Researcher: A proline near the start of a helix marks this site, alongside a strand and several loops. The target is a recombinase family protein from Eubacteriales, possibly one domain of it, and the binder is a nanobody.

Target: MHQEPKAWIYCRIDAPEDVQGMLKVQRKQLMDYAEQMGFQLKGSSTDLAAGNSDVLPGWEYFLKTAPLQQVEVLLVHNLSQIHRDTCQALRILEQLQKMGIAVYSPLEGKLKFGFQRIIGRMEGIQ

Starting nanobody: QVQLQESGGGLVQAGGSLRLSCAASGSTLSDAFVGWYRQAPGKQREFVAISKGEKIDYAGSVKGRFTISRDNAKNTVYLQMNSLEPEDTAVYYCNVYIEGEPYWGQGTQVTVSA

Co-folded model of the target and the binder:
């Protein structure tokens, strides 16, 4: 029996409603990516981030559900979907990795944290 | 299917109060994020309040005047609106997150006259 990595899709827009269908497009892209990568989708969640609230119900649902569903992979459009501040997003990636959850983006592949990730544009470092 | 029905809107003079209700069917609200948004004529819908358990947050413009609460036995969420101002005039929408996804009611009109 083949054991596909268990994945979760998280979508977010910085708007109080999805008037332009951006969430639908993100979800479609992430679903297609999961199929391409051979991930088993266990669920998804969504946030409409209105700017004035630190509350992210879709993110909190992911955090509550991921351990119960044995999720190993989180799919997001890009790093900013996790947190608008890059330093905080990288800290969250580290926390997810400690929980056994790798993060992927269709644009970047597997998102990484650590020294080499931060300075990985320094070509020729051996 | 989750359905939300707002009620309690109406016309009120500045300085007055209203309590909005949002009754849910098709799912329980007991462990859900529930909230309120509003949309004034010609403007984009904006955040008002959100609640789950002890976690409560308000838009800055309504903090101290509005209070979100719920009655889980009635599967209903409330917005108590005090010290109303003409700028609070809008259609108010109930919002709930069920299994990580947002759902909306049809809205109730609140009009605050000077």
């Amino acid at each position: 029996m083949h054991q596909e990595p268990k994945a979760w899709i998280y979508c977010r827009i910085d708007a109080p409603e999805d008037v332009q269908g951006m969430l639908k497009v993100q979800r479609k892209q992430l679903m297609d990516y999961a199929e391409q990568m051979g991930f088993q989708l266990k669920g998804s969640s969504t946030d409409l981030a209105a700017g004035n609230s630190d509350v992210l119900p879709g993110w909190e649902y992911f955090l509550k559900t991921a351990p119960l569903q044995q999720v190993e992979v989180l799919l997001v459009h890009n790093l900013s979907q996790i947190h608008r501040d890059t330093c905080q997003a990288l800290r969250i990636l580290e926390q997810l990795q400690k929980m056994g959850i790798a993060v992927y983006s269709p644009l970047e592949g597997k998102l990484k944290f650590g020294f080499q990730r931060i300075i990985g544009r320094m070509e020729g470092i051996q | 299917q989750v359905q939300l029905q707002e009620s309690g809107g109406g016309l009120v003079q500045a300085g007055g109060s209203l309590r909005l209700s949002c009754a849910a069917s098709g799912s329980t609200l007991s462990d859900a994020f529930v909230g309120w948004y509003r949309q004034a004529p010609g403007k984009q819908r904006e955040f008002v309040a959100i609640s789950k358990g002890e976690k409560i947050d308000y838009a800055g413009s309504v903090k101290g005047r509005f209070t979100i609460s719920r009655d889980n036995a009635k599967n209903t969420v409330y917005l108590q609106m005090n010290s109303l101002e003409p700028e609070d005039t809008a259609v108010y929408y109930c919002n709930v997150y069920i299994e990580g996804e947002p759902y909306w009611g049809q809205g109730t009109q609140v009009t605050v006259s000077a």

Modeller: The structures and every effect on binding come from computation, with nothing measured. Numbering runs sequentially along each chain, without an antibody scheme.

Researcher: What does Y97N+E99L do in CDR3? Binder Tyr97 hydrogen-bonds to the backbone of target Leu48 and rests on target Pro57, while binder Glu99 grazes target Ser44 and Tyr61.

Modeller: It ranks worse, with no reliable pose. Losing the ring may matter, but the swaps are not separated here.

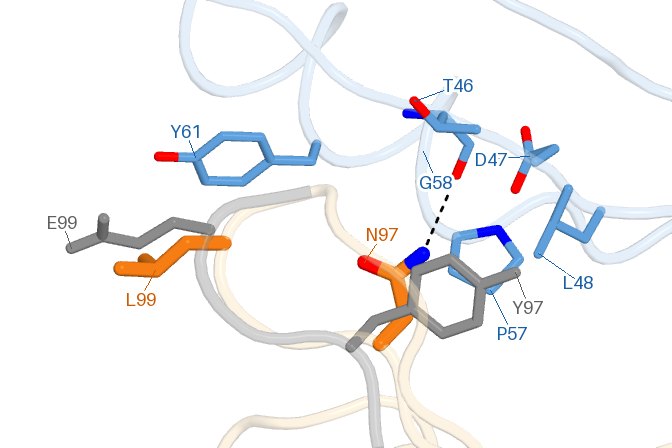
Y97N+E99L near target Leu48, Pro57 and Tyr61, with old side chains gray, new ones orange and target residues blue. Here and below, any dashes link polar atoms that lie close in one sampled model; the text goes by what most predictions agree on, which may be fewer bonds.

Researcher: And E99G, removing that lightly touching side chain?

Modeller: The ranking is essentially unchanged, so the starting design remains the incumbent. Glycine brushes the same residues, suggesting the carboxylate adds little here.

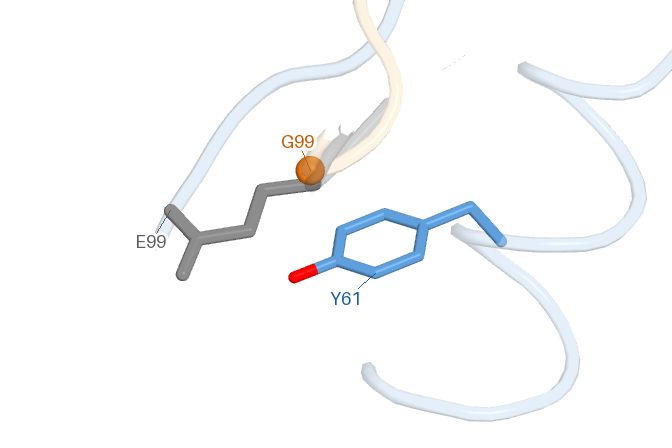
E99G beside target Tyr61.

Researcher: What about D31N+I50V+D57L? In CDR1, Asp31 skims target Lys64. In CDR2, Ile50 packs against target Val55 and Pro57, and Asp57 skims target Ser53 through Val55.

Modeller: Predicted affinity decreases and the placement becomes uncertain. Valine may shorten a useful hydrophobic contact, but any of the swaps could be responsible.

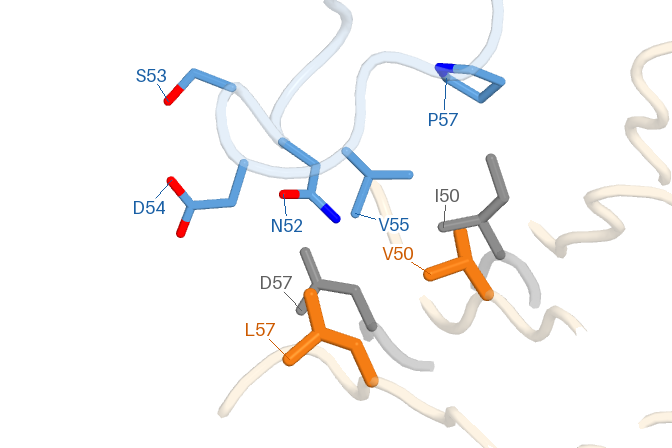
I50V and D57L near target Ser53, Asp54, Val55 and Pro57.

Researcher: How does Y97L fare, replacing the ring between target Leu48 and Pro57?

Modeller: Far worse, and without a dependable pose. Leucine lacks both the flat ring and the hydroxyl, so hydrophobicity alone seems insufficient.

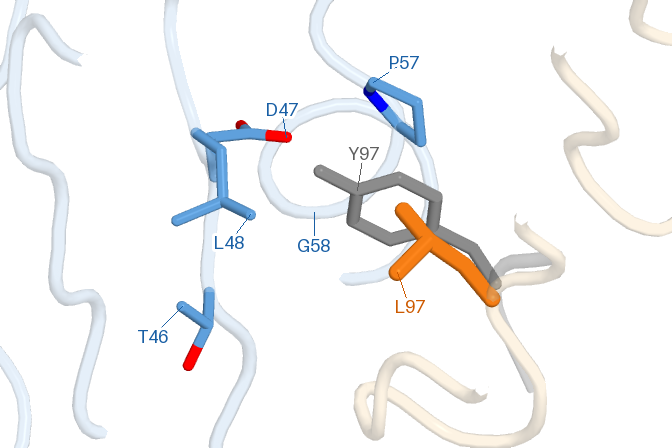
Y97L laid onto the earlier pose, near target Leu48 and Pro57.

Researcher: Consider E101N in CDR3. The glutamate forms a salt bridge with target Arg27 and a hydrogen bond with target Thr46.

Modeller: This variant ranks better and becomes the incumbent. Asn101 gives up the salt bridge, still bonds to Thr46, and adds hydrogen bonds to the target backbone at Ser44 and Thr46. A short amide can both donate and accept, which probably suits an exposed strand edge.

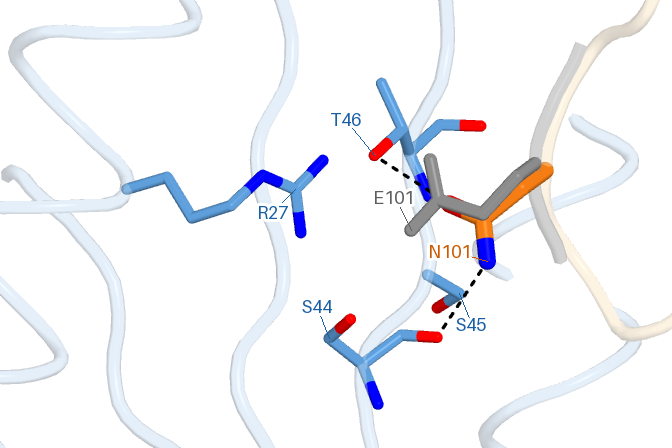
E101N near target Arg27, Ser44 and Thr46.

Researcher: What of Y97R+N101E, replacing the ring on target Pro57 and the amide on the target strand?

Modeller: It is far inferior by the score, with no trustworthy pose. It restores the less favored glutamate, and arginine may be a poor fit for the ring's nonpolar surroundings.

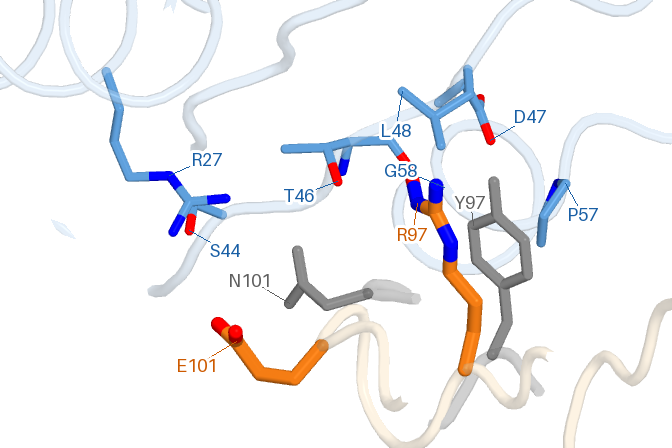
Y97R+N101E near target Arg27, Thr46, Leu48 and Pro57.

Researcher: Take F33R+I50T+P102L. Binder Phe33 in CDR1 covers target Val55, Pro57 and Glu60, Ile50 shares that valine and proline, and Pro102 in CDR3 lies against target Thr46 and Leu48.

Modeller: It ranks worse, and the nanobody docks differently. Arg33 bonds to the backbone of target Gln3 and pairs with target Glu72, Thr50 meets target Glu4, and Leu102 meets target Met37 and Phe39. Altering so much nonpolar packing plausibly undermines the original site.

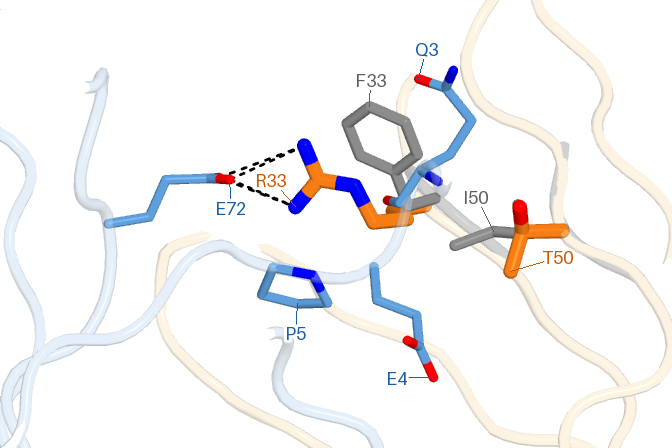
F33R and I50T near target Gln3, Glu4, Pro5 and Glu72, with the old binder laid onto the new pose.

Researcher: And Y97N alone, at the contact with target Leu48 and Pro57?

Modeller: Predicted affinity decreases sharply, leaving no clear pose. Asparagine can hydrogen-bond, but is probably too short to span both residues.

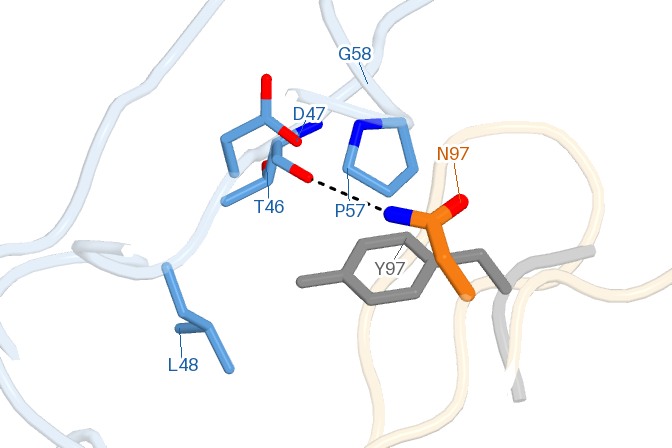
Y97N near target Leu48 and Pro57.

Researcher: What happens with K55N+D57L in CDR2? Binder Lys55 forms a salt bridge with target Glu60, and Asp57 now grazes target Asn52.

Modeller: The variant ranks much worse and has no settled position. Losing a positive charge beside an acidic surface is a plausible cause, though the leucine may contribute.

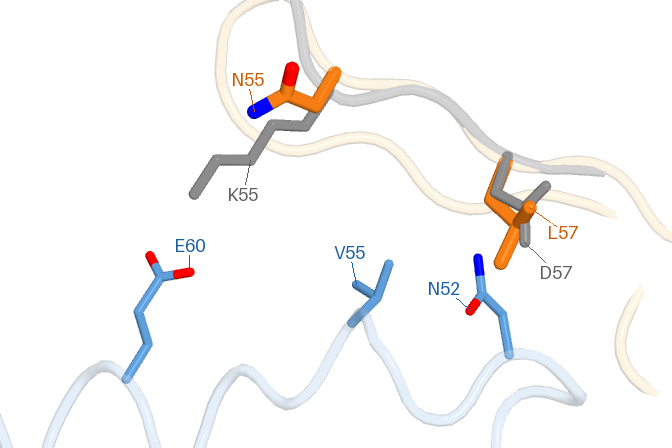
K55N+D57L laid onto the earlier pose, near target Asn52, Val55 and Glu60.

Researcher: How about D31N+Y97W+N101G? That changes the faint contact with target Lys64, the ring on target Pro57 and the amide bonded to target Ser44 and Thr46.

Modeller: By the score it is greatly inferior, and its docking is unresolved. Glycine removes the amide and tryptophan may crowd the site, but neither effect is isolated.

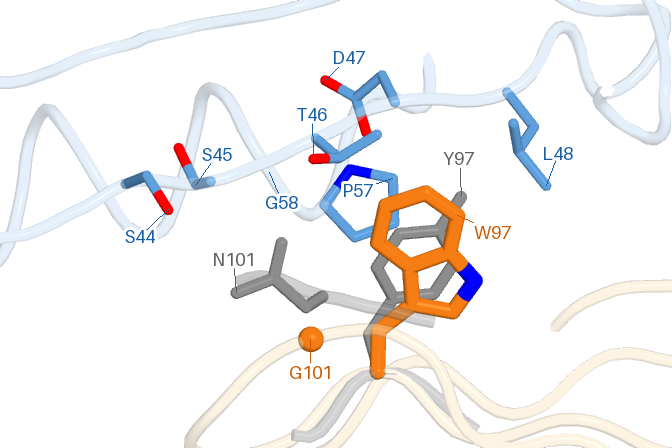
Y97W and N101G laid onto the earlier pose, near target Ser44, Thr46, Leu48 and Pro57.

Researcher: What does G100H do? This CDR3 glycine makes a backbone-to-backbone hydrogen bond with target Thr46.

Modeller: It ranks far worse, with no credible pose. Such a close approach may leave no room for a side chain, or may need a backbone bend that glycine adopts most easily.

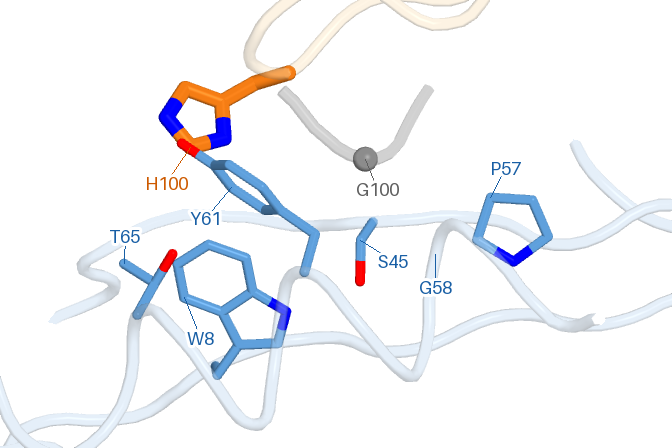
G100H laid onto the earlier pose, near target Trp8, Ser45 and Tyr61.

Researcher: And I50Y+G100L, changing that glycine and the isoleucine against target Val55 and Pro57?

Modeller: There is a large decrease in predicted affinity, and no convincing complex. That fits a need for glycine, although the bulkier Tyr50 could also interfere.

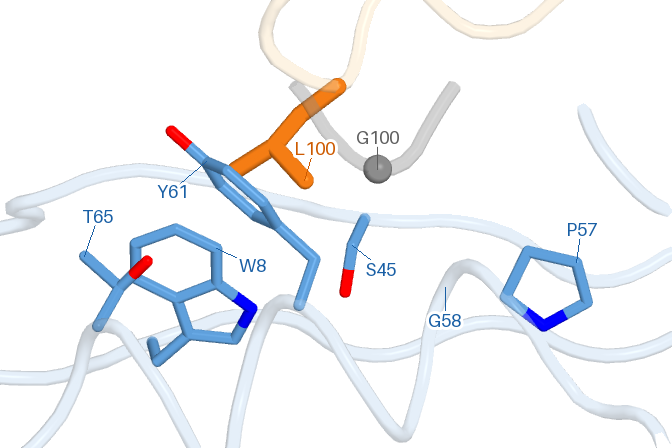
G100L laid onto the earlier pose, near target Trp8, Ser45 and Tyr61.

Researcher: Consider K55R+D57T, at the salt bridge to target Glu60 and the light touch on target Asn52.

Modeller: It is superior by the score and takes over as incumbent. Arg55 keeps the bridge, while Thr57 just brushes target Val55. Arginine's broader charged group or the removal of an acid near acidic target residues might help, but the contacts do not settle it.

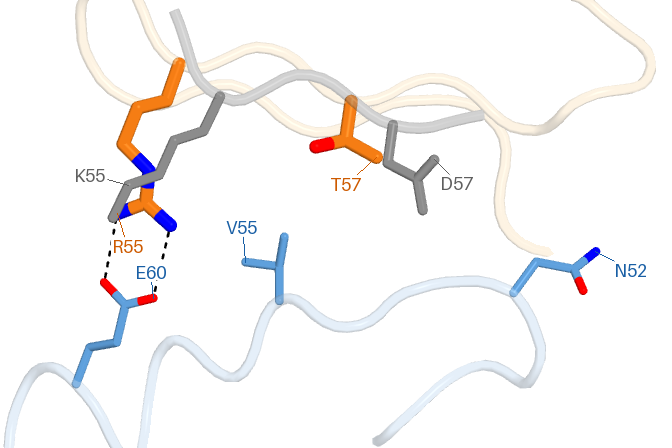
K55R+D57T near target Asn52, Val55 and Glu60.

Researcher: What about A32I+F33Y+T57D? Binder Ala32 in CDR1 has no steady contact, Phe33 covers target Val55, Pro57 and Glu60, and Thr57 brushes that valine.

Modeller: Predicted affinity increases, and these swaps join the incumbent. Tyr33 keeps the packing and adds a hydrogen bond to target Glu60. Asp57 bonds to target Ser53 despite the like charge of target Asp54 nearby, and Ile32 makes no steady contact. Binder Lys52 gains a salt bridge to Glu60, while framework Arg45 leaves target Pro16. The added polar bonds probably help, though no single swap can take the credit.

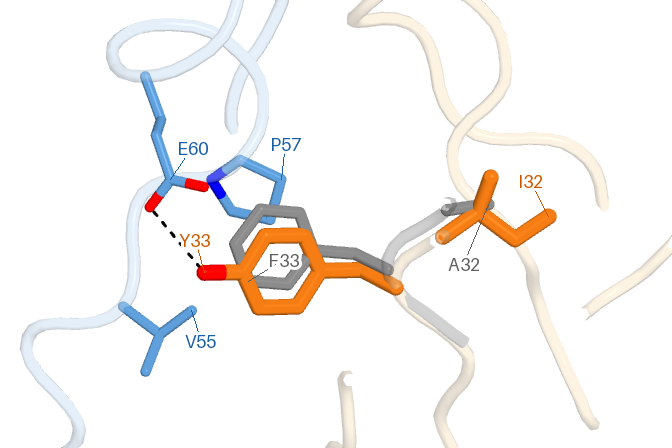
A32I and F33Y, with target Val55, Pro57 and Glu60.

Researcher: How does I50V+N101I compare? Binder Ile50 now packs against target Val55, and Asn101 lies along target Ser45, bonding to Ser44 and Thr46.

Modeller: It ranks far worse. Val50 has no steady contact, and Ile101 only skims the strand. Binder Asp57 loses its bond to target Ser53, and nearby packing shifts. Isoleucine's side chain cannot hydrogen-bond, which likely costs something, as may the shorter valine.

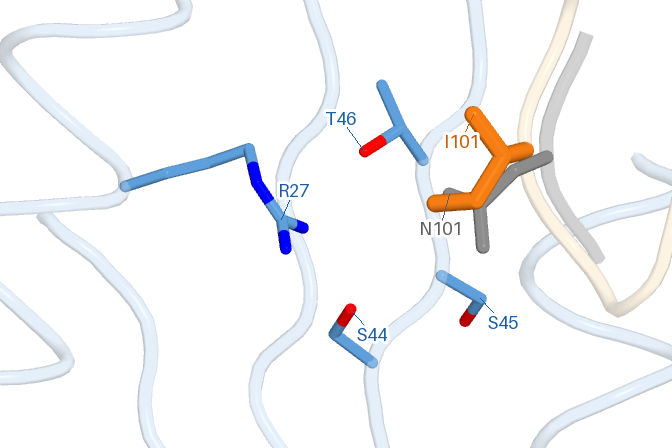
N101I near target Arg27, Ser44, Ser45 and Thr46.

Researcher: And Y97F+P102L? In this incumbent Tyr97 rests on target Pro57, without its earlier bond to Leu48, and Pro102 lies against target Thr46 and Leu48.

Modeller: The variant is much inferior by the score and lacks a reliable pose. Phenylalanine keeps the ring, so losing proline's rigidity is a reasonable suspect, but the hydroxyl may still matter.

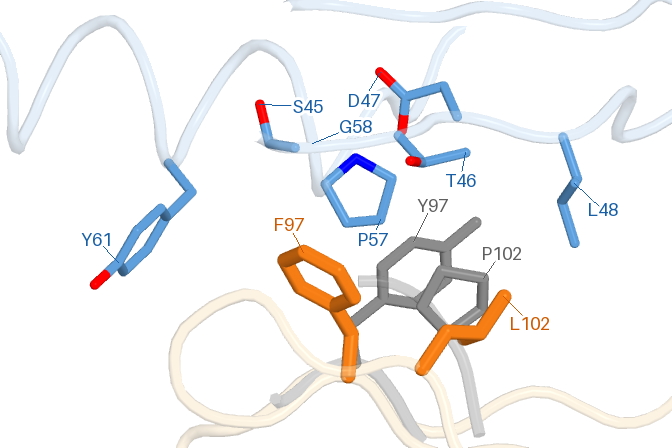
Y97F+P102L laid onto the earlier pose, near target Thr46, Leu48 and Pro57.

Researcher: What of R55N+E99V? Binder Arg55 now pairs with target Asp54 and packs against target Val55, while Glu99 leans on target Tyr61.

Modeller: Predicted affinity decreases steeply, and the pose is uncertain. Since binder position 99 tolerated glycine earlier, the lost positive charge is the likelier cause, though branched valine could also distort the loop.

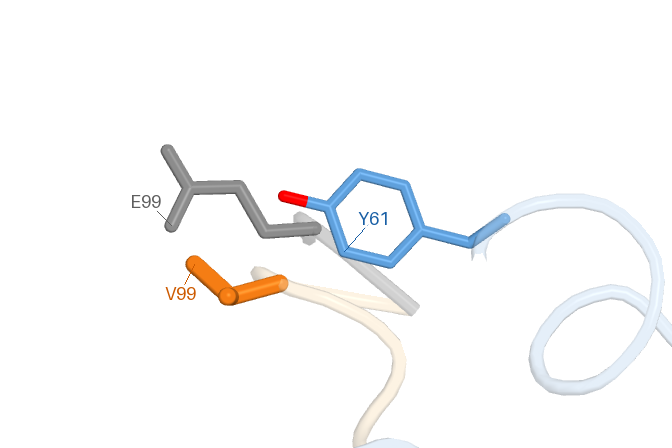
E99V beside target Tyr61.

Researcher: Which design is best overall?

Modeller: The one carrying A32I+F33Y+K55R+E101N, with position 57 back at aspartate. It ranks far better than the start, and its predicted interface is confident.

Sequence: QVQLQESGGGLVQAGGSLRLSCAASGSTLSDIYVGWYRQAPGKQREFVAISKGERIDYAGSVKGRFTISRDNAKNTVYLQMNSLEPEDTAVYYCNVYIEGNPYWGQGTQVTVSA

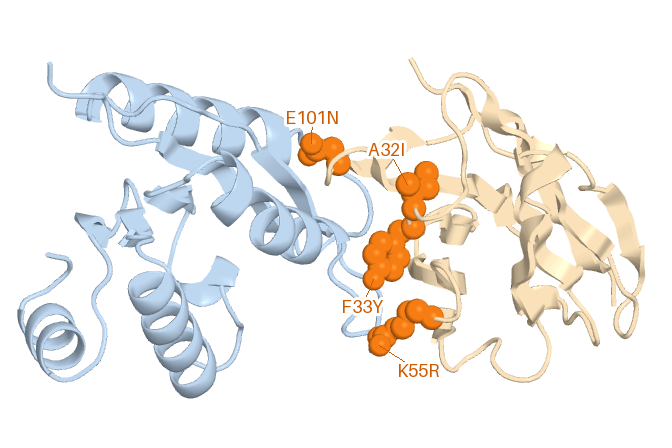
The whole final complex, with the target pale blue, the binder pale orange and side chains that differ from the start as orange spheres.

Researcher: What does this target want from a binder?

Modeller: Along the target strand from Ser44 to Leu48, the predictions favor binder Gly100 for a close backbone bond and Asn101 for its short amide, with Pro102 and framework Trp104 covering Leu48. Over target Val55 and Pro57, they favor the rings of binder Tyr33 and Tyr97 and the nonpolar Ile50. Target Asp54 and Glu60 are met by positive charges at binder 55 and 52, and Glu60 also by the Tyr33 hydroxyl. In the framework, Arg45 pairs with target Glu17, Tyr37 covers target Pro16, and Phe47 covers target Ala50 and Ser53, though these positions are untested.

The predictions most clearly disfavor leucine or asparagine at binder 97 and a bulky side chain at 100. Variants that lose the charge at 55, or replace Ile50 or Pro102, also rank worse, but always with other swaps present.